# Substitutions in a minibinder against a bacterial NYN domain-containing protein

The target is an NYN domain-containing protein from bacteria.

Target sequence: MKNLAFVDGQNLYLGTMQNNWKADHSKLRVYLKDKYNAIEAYYFLGYVSEDQQTLYNSLQKAGFIVSFKEHNKELLAKKKGNVDTDIVFEAMKTLIENKDFDRIVLVSGDGDYKKLVDYLISKDKFEKILFPNKEFASSLYKSLGSEYYDYLDNVKTHIEHK

Starting minibinder: SIATALAFSYLIRDTFNKLDLIAEYLTKEQRQFLKAFYKEKIMGMVRENVDDPEVIDILEFNFDFMAEAVLDKETRLEEEAEAN

The two are predicted to dock like this:
Amino acid sequence: MKNLAFVDGQNLYLGTMQNNWKADHSKLRVYLKDKYNAIEAYYFLGYVSEDQQTLYNSLQKAGFIVSFKEHNKELLAKKKGNVDTDIVFEAMKTLIENKDFDRIVLVSGDGDYKKLVDYLISKDKFEKILFPNKEFASSLYKSLGSEYYDYLDNVKTHIEHK
Amino acid sequence: SIATALAFSYLIRDTFNKLDLIAEYLTKEQRQFLKAFYKEKIMGMVRENVDDPEVIDILEFNFDFMAEAVLDKETRLEEEAEAN
Repeated sequence: MKNLAFVDGQNLYLGTMQNNWKADHSKLRVYLKDKYNAIEAYYFLGYVSEDQQTLYNSLQKAGFIVSFKEHNKELLAKKKGNVDTDIVFEAMKTLIENKDFDRIVLVSGDGDYKKLVDYLISKDKFEKILFPNKEFASSLYKSLGSEYYDYLDNVKTHIEHK
Repeated sequence: SIATALAFSYLIRDTFNKLDLIAEYLTKEQRQFLKAFYKEKIMGMVRENVDDPEVIDILEFNFDFMAEAVLDKETRLEEEAEAN
């Protein structure tokens, strides 16, 4: 089983922080590999943090492929929702060029990915969406069969940053 | 070819990145016109240059997703509200 993981970094951060915890980048990367067979994991940063170097180094050392928006798009990249188009672009690109993978795991509770998830299911290319926060998960995902989603709340003790 | 399909992937992304810069200043009618115009233009070129129907389908999904995200945010808001 060879899966790809796509992490919506802002949604993960905001969702876990609402429950007073943060994911440890290394533990999360290991969790995606061990539980979901993620041979590659992409981490999307739609918003500039106050310490770019420390954040980038931590993600890279954990084994993520880190994606940033281009400089010329920074004025509009501060709008919420732009991360979803970056994720969809990379997901569609992997379907076009990377035929040596089985399915996609998505880490986000944002409802803007619902049509992407439905599309990937229809192509037998979707494994699971992992919600950073059960309370913040979009109601759009209620229509999914329970085999297609899980909650990071359930594994907090395994992946949290102390 | 894969290279041709990827070129269309990048064309779609670049088109909507540019439209996103001005989308908030457009009327609903202007946004619907641009969506229809670019879909006909880009997917017309795709169908002329890409043979694999599965790849055409991927490119069309990519187009439709980007167009909704950039030019039709009202539809997203309505769908989220109805799900609640």

All structures and binding outcomes here are computed predictions, which only experiments could confirm.

## 1. D20N

What happens when D20N replaces an acid with its neutral amide in binder helix 1?

Result: Predicted binding is weaker, and the starting design remains the baseline. Binder D20 has no consistent contact with the target, while N20 only grazes target N82. These contacts do not explain the loss, although the negative charge may matter at longer range.

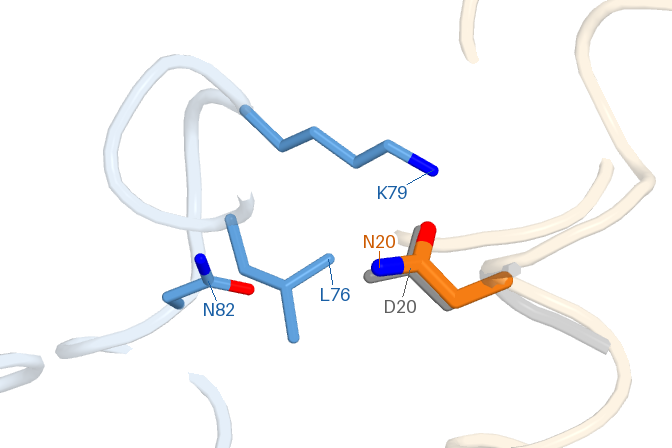
D20N with target L76, K79 and N82, showing the old side chain in gray, the new one in orange and target residues in blue. Throughout, dashed lines are the polar contacts of just the one model drawn; some don't hold up in repeat predictions, and the text doesn't count them.

## 2. I58V

I58V shortens a branched side chain in binder helix 3 by one carbon. How does the variant fare?

Result: It is predicted to bind worse, so I58 stays. Both isoleucine and valine rest against target M92, L95 and I96. Since the partners are the same, the likely difference is fit, with valine filling this hydrophobic patch less completely.

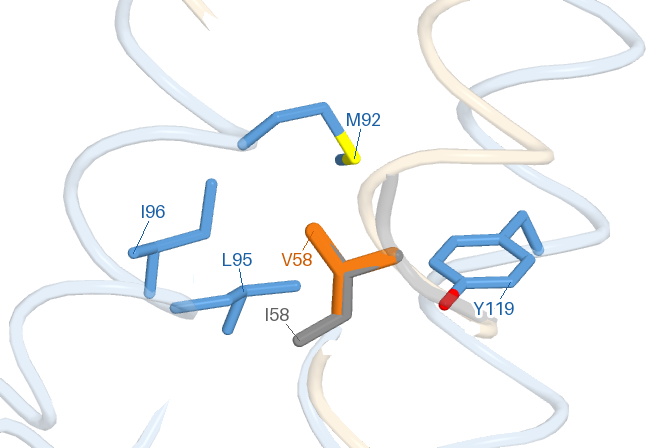
I58V beside target M92, L95, I96 and Y119.

## 3. N62F

How does the design respond when N62F exchanges a polar amide for an aromatic ring in binder helix 3?

Result: The modelled interface improves, and this variant becomes the baseline. Binder N62 contacts only target M92, whereas F62 reaches V88, F89 and M92. A large nonpolar ring probably suits this greasy surface better than an amide, which is costly to bury without hydrogen-bond partners.

Elsewhere, binder L6 gains packing against target K93, and binder Y10 forms a hydrogen bond to the same lysine. Binder F65 loses its contact with target D84, as does binder M66 with target F89.

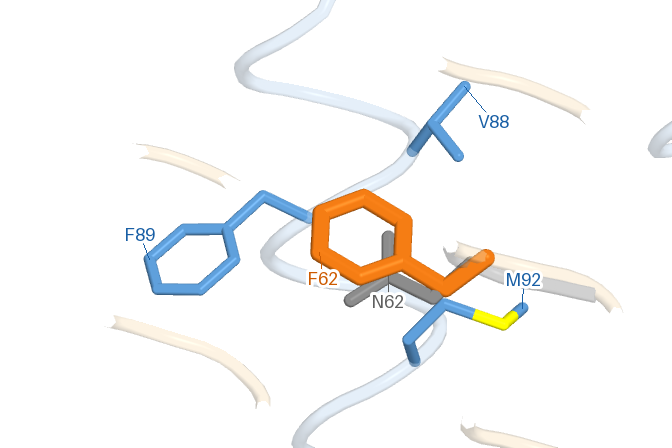
N62F with target V88, F89 and M92.

## 4. F61I

F61I trades an aromatic ring in binder helix 3 for a branched aliphatic side chain. What follows?

Result: Computed binding goes down sharply, and the baseline keeps F61. The ring lies against target M92, K115, L116 and Y119, but isoleucine retains only Y119. Hydrophobic character alone seems insufficient here without the reach and breadth of the ring.

Binder D57 also loses its hydrogen bond to target Y119 and its salt bridge with target K123, and binder I2 parts from target E97. A new contact between binder I58 and target Y119 does not make up the difference.

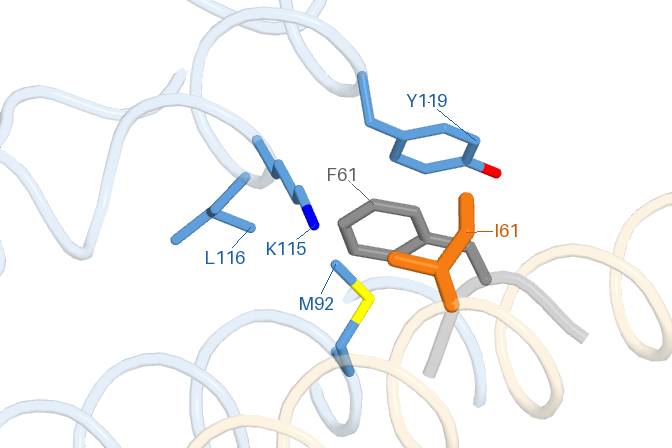
F61I among target M92, K115, L116 and Y119.

## 5. L59F

What is the effect of L59F, which puts a larger hydrophobic residue in binder helix 3?

Result: Predicted binding is about the same, so L59 is retained. Either side chain sits against target I96, and the ring finds no additional partner. The variant loses the packing of binder L6 on target I96, the hydrogen bond from binder Y10 to target K93, and a salt bridge between binder E54 and target K123. The extra bulk appears tolerable but brings no net benefit.

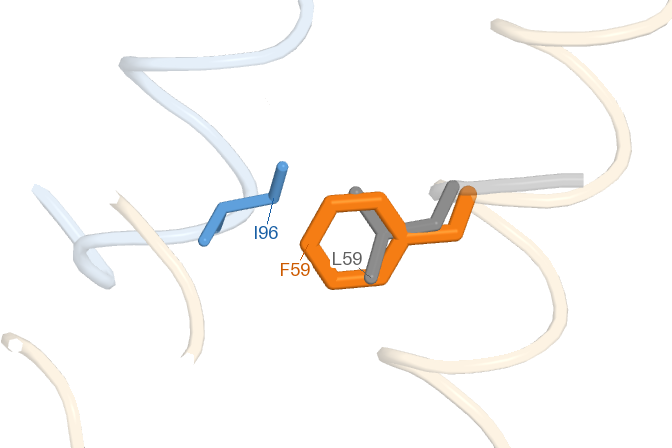
L59F next to target I96.

## 6. Y25L

Y25L replaces a tyrosine in binder helix 1 with leucine. How does this compare with the baseline?

Result: The modelled interface is essentially unchanged, and the baseline stands. Neither residue makes a lasting contact with the target, which probably explains why the ring and its hydroxyl are not missed.

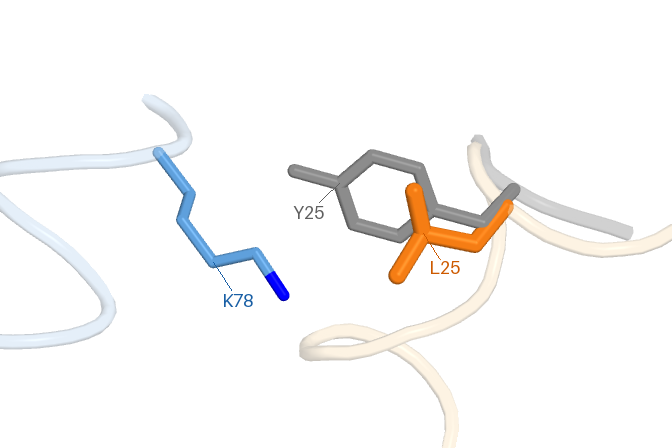
Y25L shown with target K78.

## 7. L59E

What does L59E do by placing a carboxylate in binder helix 3?

Result: The variant is predicted to bind far worse and is set aside. Binder L59 leans on target I96, but with E59 the complex cannot be modelled reliably, so its contacts are unknown. A plausible cause is the cost of stripping water from a charge beside a nonpolar surface. That reading also fits L59F, which keeps the position hydrophobic and is tolerated.

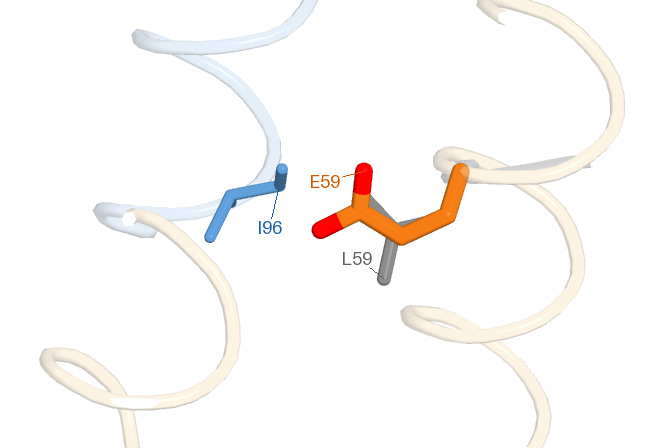
L59E shown with target I96.

## 8. S9L

S9L swaps a small polar residue in binder helix 1 for a larger nonpolar one. What is the outcome?

Result: Predicted binding is stronger, and S9L joins N62F in the baseline. Serine only brushes target F89, K93 and I96, while leucine settles against all of them and also reaches M92. It likely fills spare room over the hydrophobic patch, where the carbon chain of the lysine can serve as a packing surface too. The gain comes even though target K93 loses its contact with binder L6 and its hydrogen bond with binder Y10.

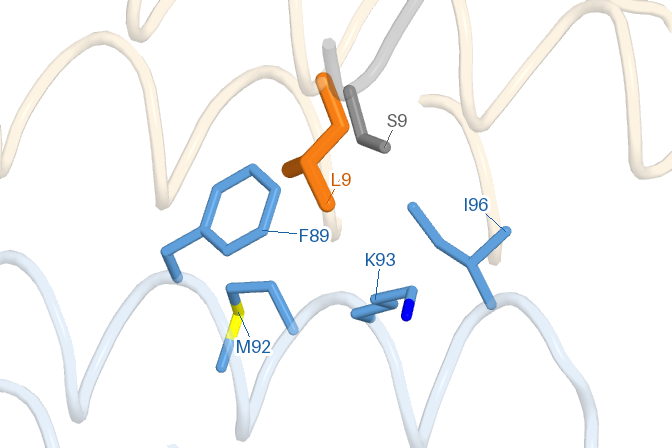
S9L with target F89, M92, K93 and I96.

## 9. E80D

What changes when E80D shortens an acidic side chain in binder helix 4?

Result: Computed binding holds roughly level, and E80 stays. The glutamate forms a hydrogen bond with target S138 and touches target L140, whereas aspartate has no stable partner. These contacts seem to add little, perhaps because water competes well for the hydrogen bond.

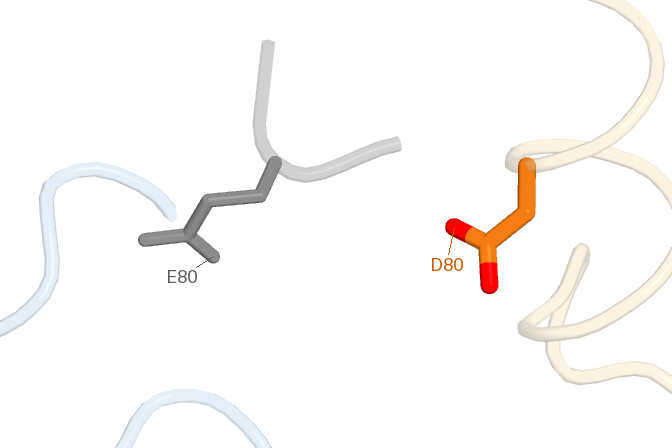
E80D with the old binder overlaid on the new pose and no target residue near enough to draw.

## 10. E80S

E80S removes both length and charge from the same binder position. How does the design respond?

Result: It is predicted to bind about as well as the baseline, which is kept. Serine gives up the contacts with target S138 and L140 and makes no steady replacements. Together with E80D, this suggests that neither the reach nor the charge of glutamate is essential here.

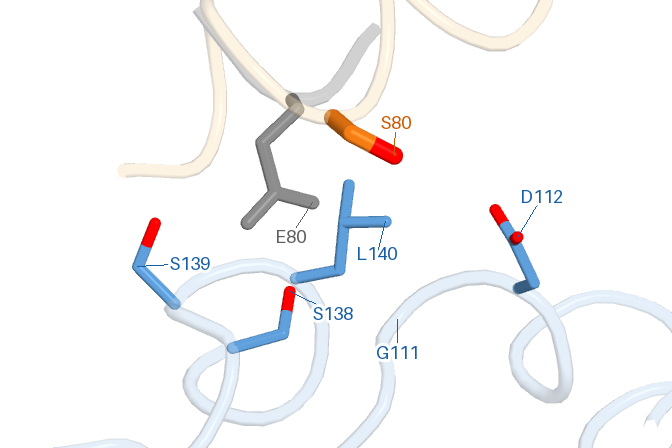
E80S with target G111, D112, S138, S139 and L140.

## 11. V55Y

How does V55Y, which introduces a large aromatic side chain into binder helix 3, affect the prediction?

Result: The modelled interface neither improves nor deteriorates appreciably, so V55 remains. Valine just skims target I96, and tyrosine makes fuller contact with it. Binder A5 also gains contact with that isoleucine, while binder L59 loses it. The variant may simply redistribute packing around a residue that is already well covered.

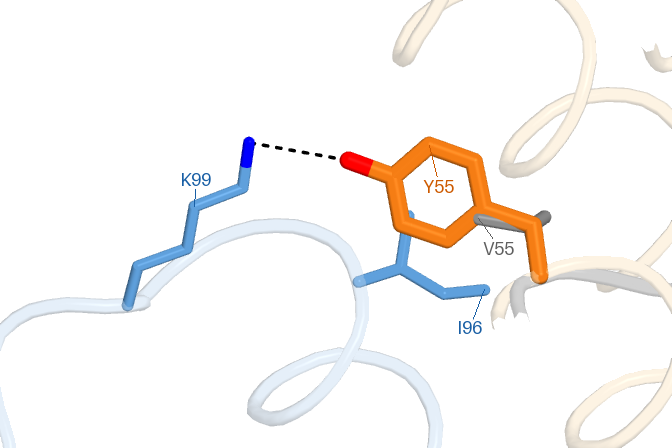
V55Y beside target I96 and K99.

## 12. N17D

N17D turns an amide in binder helix 1 into an acid. What is the consequence?

Result: Predicted binding hardly moves, and the substitution is not carried forward. Binder N17 rests on target L75, while D17 has no persistent contact. A carboxylate is a poor partner for leucine, but the original contact is apparently too minor for its loss to register.

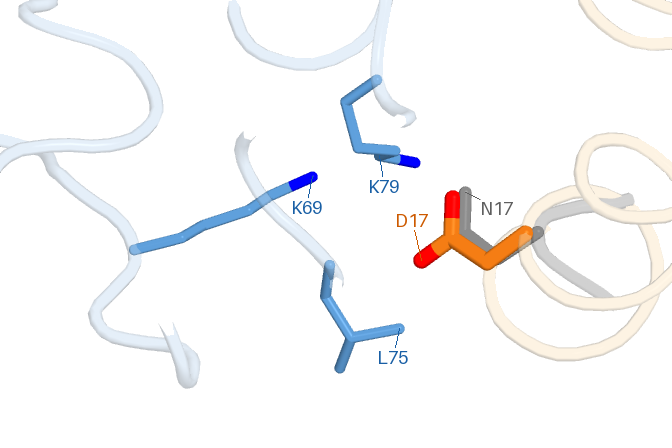
N17D with target K69, L75 and K79.

## 13. E80Q

What if E80Q keeps the side-chain length in binder helix 4 but removes the charge?

Result: Computed binding is much the same, leaving the baseline in place. Despite its similar shape, glutamine does not maintain the contacts with target S138 and L140. Aspartate, serine and glutamine all lose them without a clear penalty, which points to a permissive position.

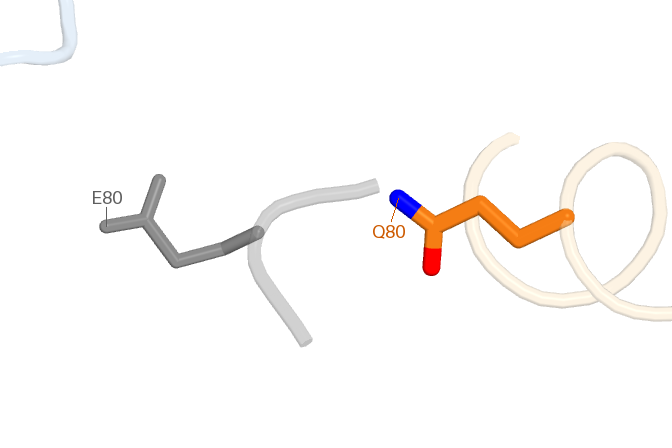
E80Q with the old binder superimposed on the new pose and no target residue within drawing range.

## 14. E54Q

E54Q neutralizes a glutamate in binder helix 3. How does this variant compare?

Result: It is predicted to bind about equally well, and E54 is kept. In the current baseline, binder E54 makes only glancing contact with target K123, and Q54 has no regular partner. Such a marginal pairing of charges probably leaves little to lose.

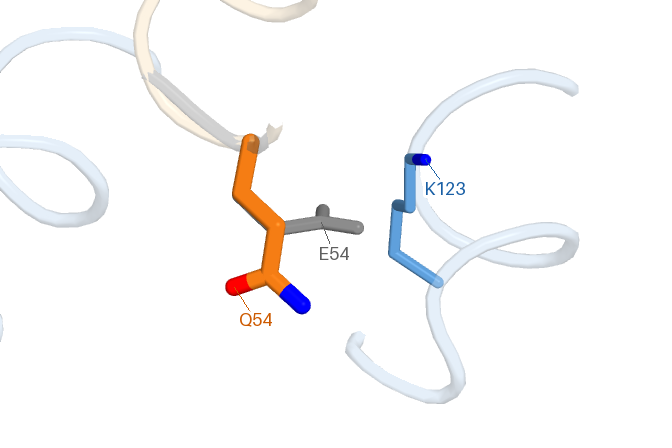
E54Q shown with target K123.

## 15. A23R

What comes of A23R, which adds a long, positively charged side chain to binder helix 1?

Result: There is no clear change in predicted binding, and the baseline keeps A23. Alanine does not engage the target, while arginine brings its charge close to the like charge of target K80. Any repulsion seems small, possibly because both side chains are flexible and screened by water.

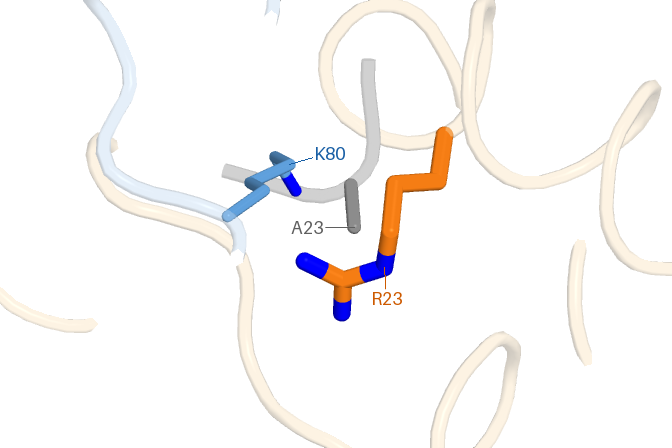
A23R shown with target K80.

## 16. V46I

V46I adds one carbon to a side chain in binder helix 2. What does the prediction show?

Result: Computed binding stays about where it was, so V46 remains. Neither valine nor isoleucine is in steady contact with the target. Elsewhere, binder D14 comes near target E70, another acid, without an evident net cost.

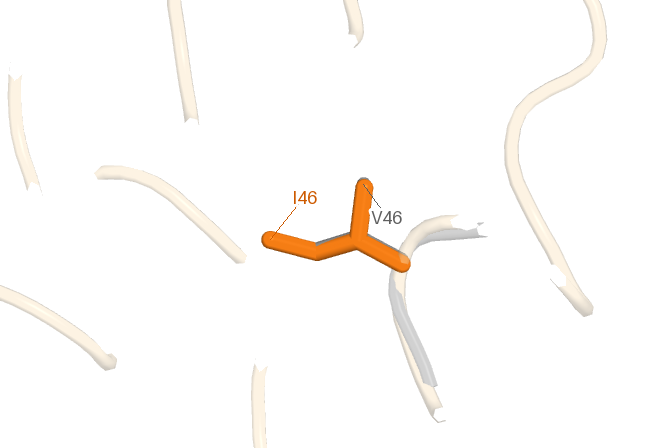
V46I, with no target residue close enough to be shown.

## 17. E79D

How does the design fare when E79D shortens another glutamate in binder helix 4?

Result: The modelled interface is about as good as before, and E79 is retained. Its salt bridge with target K115 disappears, as aspartate makes no lasting contact. Meanwhile, binder I58 gains a backbone hydrogen bond with target Y119. The new bond may offset the loss, or the bridge may be dispensable because binder E68 also pairs with target K115.

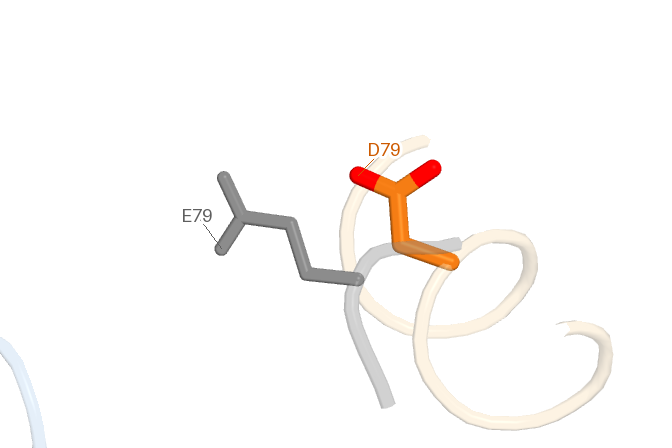
E79D with the old binder placed on the new pose and no target residue near enough to display.

## 18. R13Q

R13Q replaces an arginine in binder helix 1 with a shorter, neutral side chain. What is the effect?

Result: Predicted binding is comparable, and the baseline is unchanged. Binder R13 forms a salt bridge with target E70 and lies against target F89. Glutamine keeps the F89 contact but not the bridge, and binder F65 loses contact with target T85. The charge pair therefore appears to contribute little on balance.

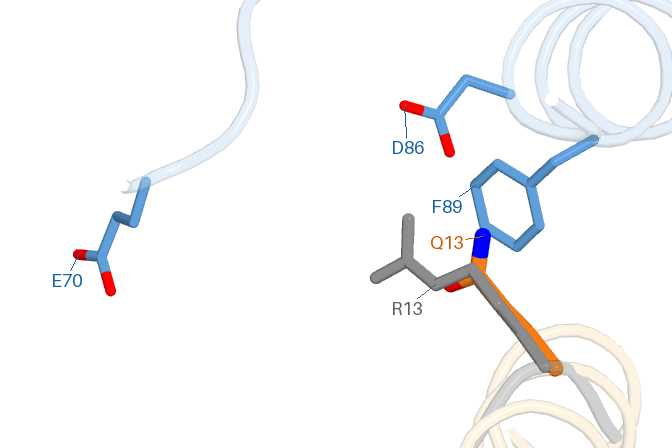
R13Q with target E70, D86 and F89.

## The best design and what the target favors

The best design carries S9L and N62F, and it is predicted to bind far better than the starting minibinder.

Final sequence: SIATALAFLYLIRDTFNKLDLIAEYLTKEQRQFLKAFYKEKIMGMVRENVDDPEVIDILEFFFDFMAEAVLDKETRLEEEAEAN

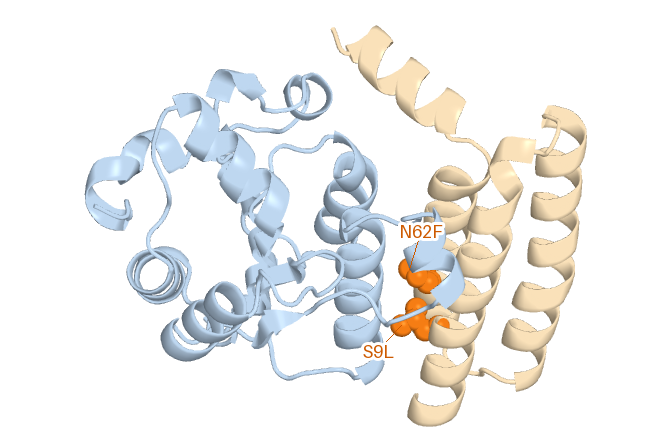
The whole final complex, with the target in pale blue, the binder in pale orange and the side chains from S9L and N62F as orange spheres.

The predictions favor thorough nonpolar coverage of the helical target surface formed by V88, F89, M92, L95 and I96. On the binder, that means leucine over serine at position 9, phenylalanine over asparagine at 62, and isoleucine over valine at 58. Position 59 suits a hydrophobic residue, either leucine or phenylalanine. Position 61 favors the phenylalanine ring, which spans from target M92 to K115, L116 and Y119.

Polar contacts around this core appear more forgiving. Those of binder R13, E54, E79 and E80 can each be lost with little predicted effect, although no variant combines these substitutions. Binder D57, E68 and R76 form modelled salt bridges with target K123, K115 and the D84/D112 pair, respectively, but they are never substituted, so their importance is untested.

The predictions argue against shrinking binder residues 58 or 61, placing an acid at 59, or replacing D20 with asparagine. They show no reward for added bulk at binder positions 23, 46, 55 or 59. Computed binding goes up where a small polar side chain facing the target's hydrophobic patch gives way to a nonpolar one large enough to cover it.